# Side-chain changes in a minibinder against a MerR family transcriptional regulator

The target was a MerR family transcriptional regulator from Eubacteriales.

Target sequence: MHSTYSITEVAEKLEISTSTIRKYEQDYFLDIIRNEIGHRVYTNSDIDILKKIIQLKNEGANIHLIRKMLDKEEIIKLPVEISNNESPAYVTYMDNIERFKIDIVEGLQEQFGGILQKELQEQEERIVERITQKQSEQIRAENSRLMDYIAVTREEEKKKGFFGRLFNR

Starting binder sequence: SRRERRIFEESLAAFFPDLKRFVDDFFARVARDPRRPSGFEISARFLREYRGLAARHLRAFRRALAQ

Structure prediction before any mutation:
Amino acid sequence: MHSTYSITEVAEKLEISTSTIRKYEQDYFLDIIRNEIGHRVYTNSDIDILKKIIQLKNEGANIHLIRKMLDKEEIIKLPVEISNNESPAYVTYMDNIERFKIDIVEGLQEQFGGILQKELQEQEERIVERITQKQSEQIRAENSRLMDYIAVTREEEKKKGFFGRLFNR
Amino acid sequence: SRRERRIFEESLAAFFPDLKRFVDDFFARVARDPRRPSGFEISARFLREYRGLAARHLRAFRRALAQ
């Protein structure tokens, strides 16, 4: 029985890609041995760690929670700067930030949609006003011609002595 | 109208992914800030940068309407 495995063998065994394994090595600071050629060599312990990471991700844990759990169980050692960032105060800070991030995205999407709708409504109102203005100008011009015609007709009736209609007070 | 509706929908379709990218990038920078800025400072920085994104998309929308 082999006590060591290649990255390809681990990928087949765990049903994940080799790129996923490399990402986990980086994300969780796994101490993977390399052979004389520089190829990764996995032990059964390494595979068990990878299985645990997969299980926790399947249960919905994020990278920060997984790092904290593995560090607490002494399965991995986090760099000092990461350990400070994984403190309870930092986790609370990052949780508050994530809540703000979600809320602001949803709010801004709705708000921007509303701004665009208002712009469309205002443009449509301006178009209607422009059309109505042209129609009103046409109507006023026709009314002016009608008023001229009425005035001429009334002058002709006035000249005929026929003015009880004009002089009706 | 059908043209104005299409321009509206295309403008939102362009805005949403840019907003998500901007928010992700912004909060990645916040997460890396060792000073751990307050919510007030974060909000002030966010609004300052967001105005540029919003203005670009609104200008593009207005240009499309003006054709």

Binding was never measured; every structure and outcome described here is a computational prediction.

## Arg62Pro

In the first trial, Arg62Pro was predicted to bring a loss of binding. Arg62, in the binder's second helix, had formed a salt bridge with target Glu119, whereas the variant could not be placed confidently on the target. Proline lacks a backbone amide hydrogen and may have disrupted the helix. The starting design remained the parent sequence, the best design so far.

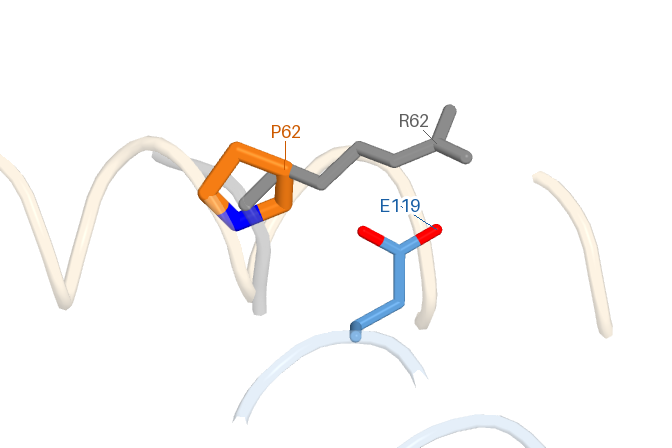
Arg62Pro beside target Glu119, with the old side chain in gray, the new one in orange and target residues in blue. Throughout, dashed lines are the polar contacts of just the one model drawn; the text goes by what most predictions agree on, which may be fewer bonds.

## Phe61Lys

Under Phe61Lys, predicted affinity went down. The phenylalanine, in the second helix, had packed against target Leu116, Glu119 and Leu120, and no reliable binding arrangement emerged without it. Although lysine could in principle pair with the glutamate, its charge probably suited the two leucines poorly.

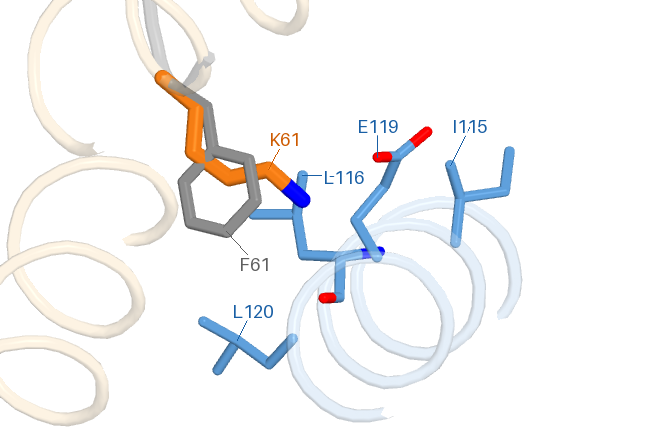
Phe61Lys near target Ile115, Leu116, Glu119 and Leu120.

## Phe16Ala/Ala31Tyr

Phe16Ala/Ala31Tyr was predicted to be about equivalent to the parent sequence and was not kept. In the first helix, Phe16 had rested on target Gln109, which alanine only grazed. Ala31 had scarcely reached target Tyr90 and Met94, while tyrosine packed against target Tyr93. The binder shifted, and its loop residue Pro37 lost a backbone hydrogen bond to that same Tyr93. Gains and losses may have cancelled, but the two changes were not tested separately.

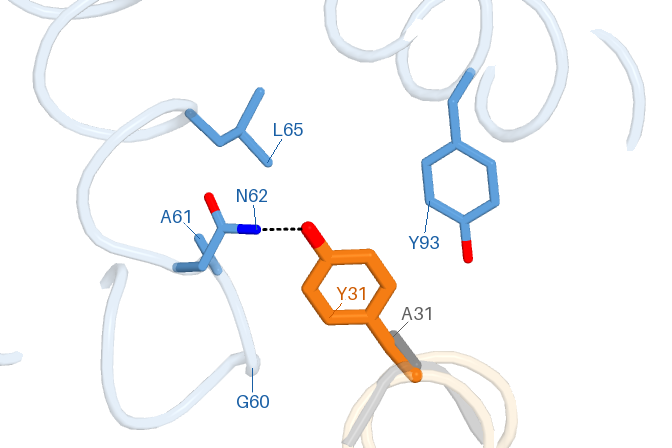
Ala31Tyr with target Gly60, Ala61, Asn62, Leu65 and Tyr93.

## Glu4Lys

Carrying Glu4Lys, the modelled complex appeared about as stable as that of the parent sequence, which was retained. Glu4, early in the first helix, had packed on target Leu120 while lying close to the like-charged target Glu124. Lysine removed the charge conflict but only brushed target Leu120, Gln123 and Glu124, so any electrostatic benefit may have been offset by looser packing.

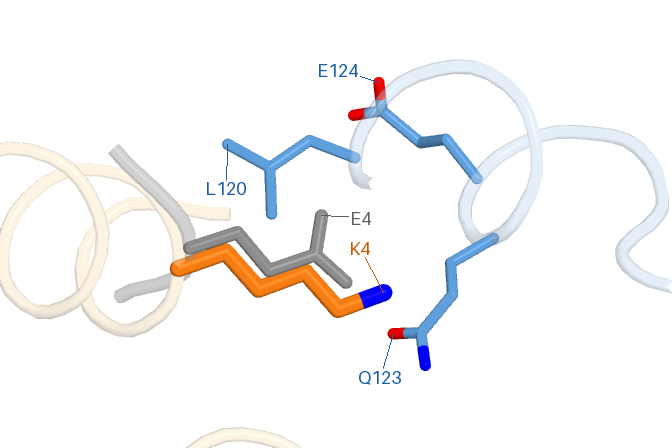
Glu4Lys beside target Leu120, Gln123 and Glu124.

## Tyr50Ser/Phe61Arg

With Tyr50Ser/Phe61Arg, predicted binding weakened. Two aromatic contacts of the second helix were given up: Tyr50 on target Leu108, and Phe61 on target Leu116, Glu119 and Leu120. The variant had no dependable docked position. Either change could have been responsible, although the result agreed with the earlier poor tolerance of a positive charge at binder position 61.

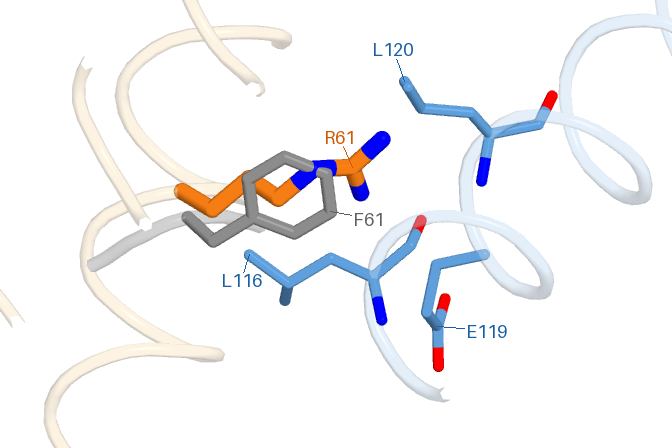
Phe61Arg near target Leu116, Glu119 and Leu120.

## Ala44Leu

The prediction for Ala44Leu was a large gain in binding, and this variant became the parent sequence. Ala44, in the second helix, had made no persistent contact, whereas leucine reached target Gln55. The binder moved, bringing its Phe40 against target Lys52 and Gln55. Its loop exchanged contacts with target Tyr90 and Tyr93 for one with target Leu78. The longer nonpolar side chain appeared to help recruit an additional patch of the target, which would explain so large an effect from one residue.

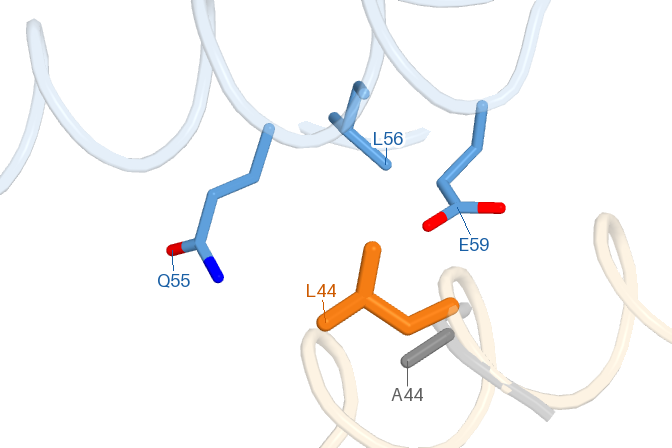
Ala44Leu beside target Gln55, Leu56 and Glu59.

## Leu12Pro/Leu19Phe

Under Leu12Pro/Leu19Phe, predicted affinity fell sharply. Both leucines belonged to the first helix, where Leu12 had packed on target Leu116 and Leu19 on target Val105 and Leu108. The variant yielded no trustworthy model of the complex. Proline may have broken the helix, or phenylalanine may have crowded a closely fitted surface; the trial could not distinguish these explanations.

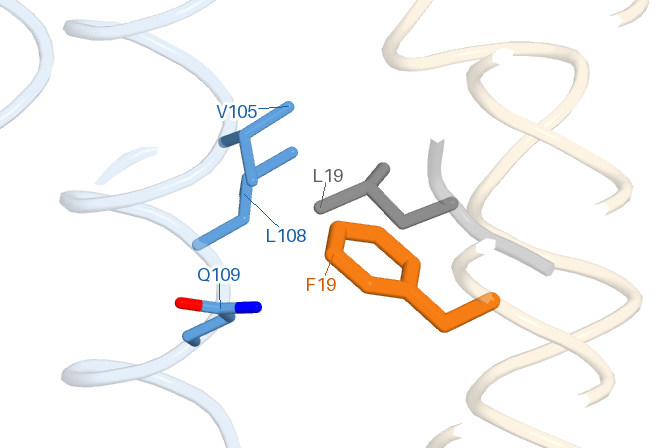
Leu19Phe near target Val105, Leu108 and Gln109.

## Glu4Leu

Glu4Leu was predicted to bind better than the parent sequence and replaced it. Where glutamate had packed on target Leu120 and brought its charge near target Glu124, leucine packed on both and on target Gln123. Lysine had also removed the repulsion, without benefit, so nonpolar packing was the likelier source of the gain. Further away, binder Lys20 gained a contact with target Val105 and binder Ile42 with target Ile76, while some packing near the end of the second helix was lost.

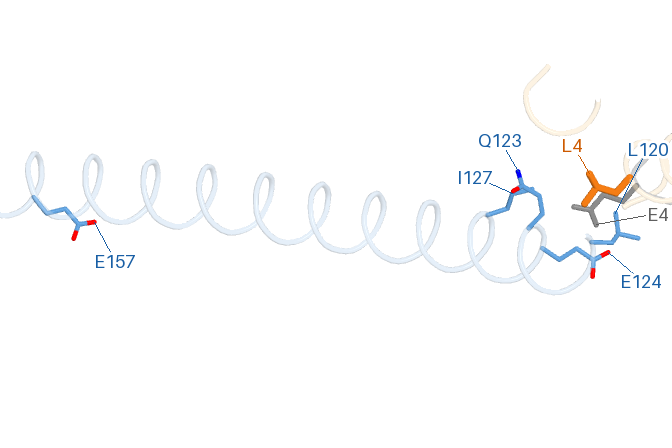
Glu4Leu with target Leu120, Gln123, Glu124, Ile127 and Glu157.

## Arg62Glu

Carrying Arg62Glu, the modelled complex appeared more stable, and the change was carried forward. The salt bridge with target Glu119 gave way to a glutamate that packed against Glu119 despite their like charges. Binder Phe61 also regained its contact with that residue. The contacts did not readily explain the improvement, but they suggested that the original salt bridge was dispensable.

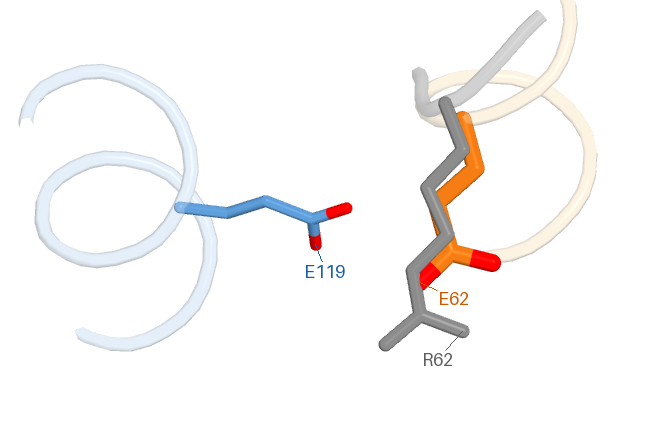
Arg62Glu beside target Glu119.

## Phe40Tyr/Arg51Asn

With Phe40Tyr/Arg51Asn, predicted binding weakened greatly. In the second helix, Phe40 had packed among target Lys52, Gln55, Leu56 and Glu73, and Arg51 had formed a salt bridge with target Glu59. Neither replacement held a lasting contact, and the binder shifted, its loop returning to target Tyr90 and Tyr93. The added hydroxyl may have been hard to accommodate, and the short, neutral asparagine could not replace the ion pair. Their separate contributions remained unknown.

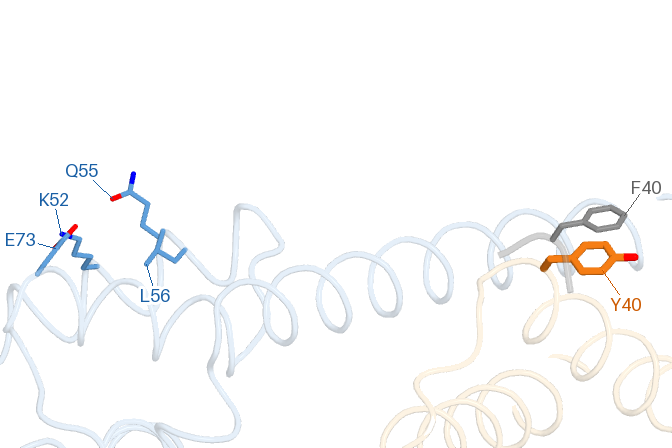
Phe40Tyr near target Lys52, Gln55, Leu56 and Glu73.

## Phe27Thr

For Phe27Thr, the prediction was a large loss of binding. Threonine, in the first helix, still touched the phenylalanine's partners, target Ile97, Phe100 and Lys101, but such a small polar residue probably covered them much less fully. Binder Phe26 and Val30 gained contacts nearby, while binder Leu47 lost target Leu56 and Ala61. Keeping the same neighbours was evidently no assurance of keeping the same fit.

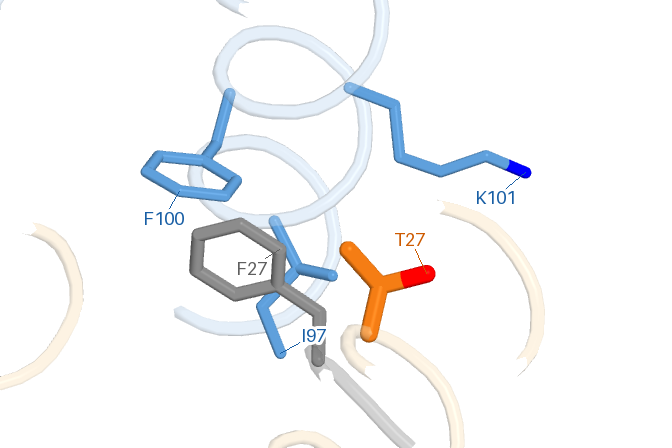
Phe27Thr beside target Ile97, Phe100 and Lys101.

## Leu12Trp

Under Leu12Trp, predicted affinity dropped steeply. The leucine had rested on target Leu116, whereas tryptophan lay against target Gln109 and Phe112. Along the same first helix, Phe8 lost target Gln117, and both Leu19 and Lys20 lost target Val105. The indole ring was probably too bulky for the leucine's place and disturbed the seating of the helix.

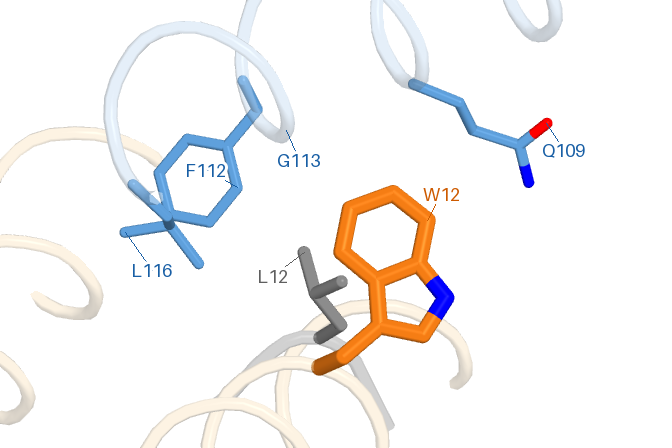
Leu12Trp with target Gln109, Phe112, Gly113 and Leu116.

## Phe15Ile

Phe15Ile was predicted to be a worse binder than the parent sequence. Both side chains packed from the first helix onto target Phe112, but a branched aliphatic group may have matched that ring less well than a flat aromatic one. Binder Leu58 gained a contact with target Ile115, while binder Lys20 and Glu62 lost their packing on target Val105 and Glu119, respectively.

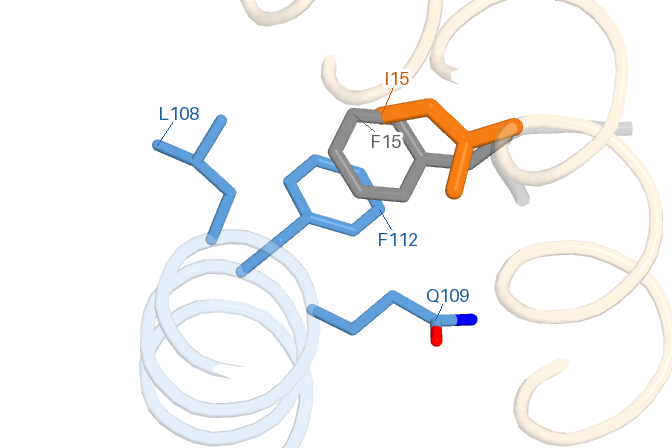
Phe15Ile near target Leu108, Gln109 and Phe112.

## Leu44Ile

Carrying Leu44Ile, the modelled complex appeared less stable than that of the parent sequence. Both isomers contacted target Gln55 and Leu56, so the difference probably lay in shape: isoleucine branches closer to the backbone and is somewhat less favorable in a helix. Elsewhere, binder Arg36 picked up target Ile82, Tyr90 and Tyr93, but the binder's contacts with target Val105 and Ile76 were reduced.

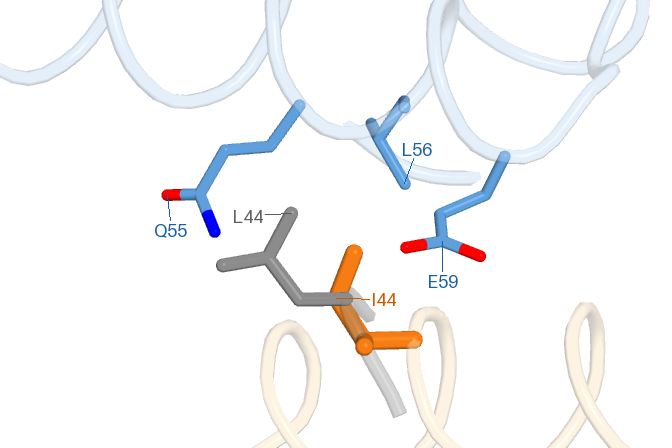
Leu44Ile beside target Gln55, Leu56 and Glu59.

## Phe15His/Phe40Leu

With Phe15His/Phe40Leu, predicted binding became much weaker. His15 preserved the packing on target Phe112 and added a hydrogen bond to target Gln109. Leu40, however, kept only target Lys52, giving up the phenylalanine's contacts with target Gln55, Leu56 and Glu73. This pointed to binder position 40 as the likelier cause, although the trial did not isolate it.

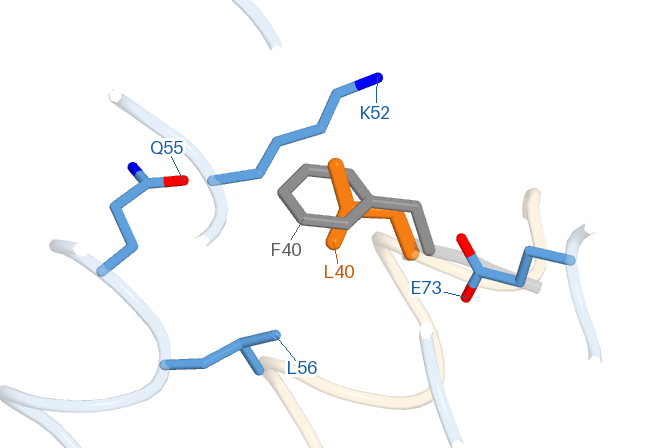
Phe40Leu near target Lys52, Gln55, Leu56 and Glu73.

## Glu62Ile

Glu62Ile was predicted to cause a large loss of binding. Isoleucine still packed on target Glu119 and removed the like-charge pairing, so the local contacts did not account for the outcome. Binder Lys20 and Ile42 lost their distant contacts with target Val105 and Ile76. One possibility was that this position favored a polar residue well suited to a helix, although that would not explain why glutamate surpassed arginine.

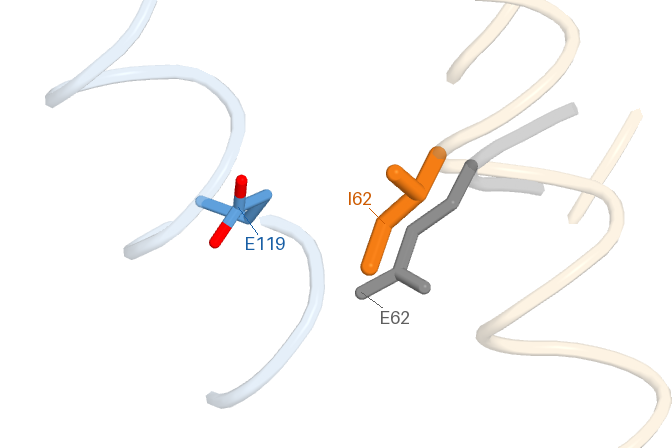
Glu62Ile beside target Glu119.

## Leu47Tyr

Under Leu47Tyr, predicted affinity went down markedly. Leu47, in the second helix, had nestled among target Leu56, Glu59, Ala61 and Met69, whereas tyrosine made only a glancing contact with target Ile104. The binder shifted, and its Phe40, Ile42 and Ser43 lost target Gln55, Ile76 and Met69, respectively. The site seemed too confined for the larger, hydroxyl-bearing ring.

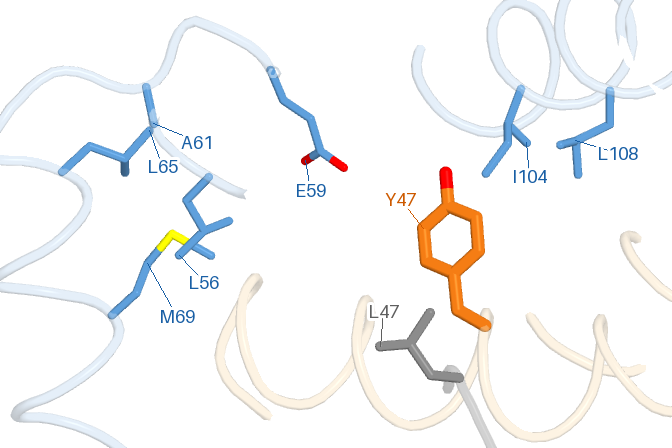
Leu47Tyr with target Leu56, Glu59, Ala61, Leu65, Met69, Ile104 and Leu108.

## Phe15His/Phe46Leu

Phe15His/Phe46Leu was predicted to bind better than the parent sequence and was adopted. Histidine again kept the ring contact with target Phe112 and hydrogen-bonded to target Gln109, which also gained a backbone hydrogen bond from binder Leu12 and packing from binder Leu19. In the second helix, Phe46 had touched target Met69, Ile104 and Leu108, while leucine retained only Ile104.

The new polar contacts offered a plausible explanation, but neither change was tested alone. Because His15 occurred in both this variant and the much poorer one carrying Leu40, the comparison suggested that binder position 46 tolerated leucine far better than position 40 did.

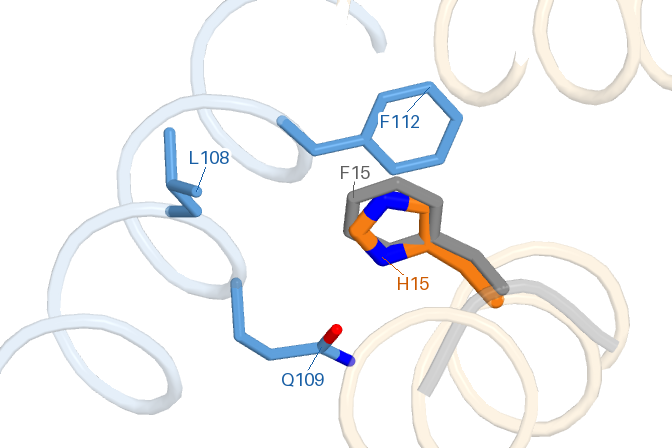
Phe15His beside target Leu108, Gln109 and Phe112.

## The resulting design and the target's preferences

The best design overall carried Glu4Leu/Phe15His/Ala44Leu/Phe46Leu/Arg62Glu. It was predicted to bind far better than the starting design, with a confidently modelled interface.

Final binder sequence: SRRLRRIFEESLAAHFPDLKRFVDDFFARVARDPRRPSGFEISLRLLREYRGLAARHLRAFERALAQ

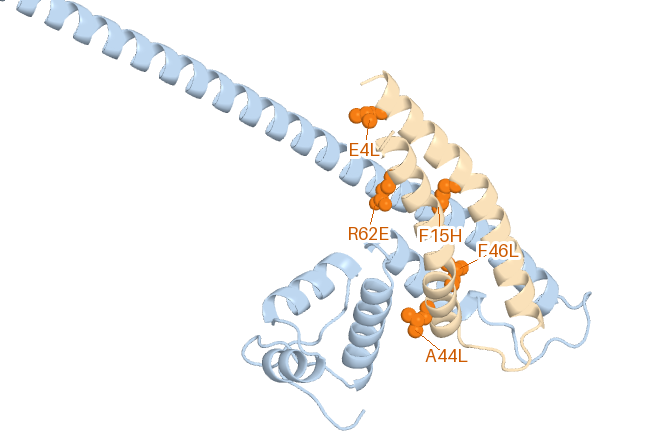
The whole final complex, with the target in pale blue, the binder in pale orange and side chains that differ from the start as orange spheres.

The predictions favored nonpolar coverage of the target surface from Ile97 to Leu120. On the binder, this came from Leu4, Phe8, Leu12, Leu19, Val23 and Phe27 in the first helix and Leu46, Tyr50 and Phe61 in the second, although not all were tested individually. Binder position 15 appeared to suit a flat ring against target Phe112, with histidine also able to engage target Gln109.

They also favored engaging a second patch around target Gln55, Leu56 and Met69 through binder Phe40, Leu44 and Leu47, where shape seemed to matter as much as hydrophobicity. Salt bridges joined binder Asp24 to target Lys101 and binder Arg48 and Arg51 to target Glu59. Charge pairing alone was nevertheless a poor guide, since glutamate was preferred at binder position 62 beside target Glu119.

The predictions argued against proline in the helices, positive charge at binder position 61, bulky rings at 12 and 47, a small polar residue at 27, isoleucine at 15, 44 and 62 and, less certainly, replacing Phe40.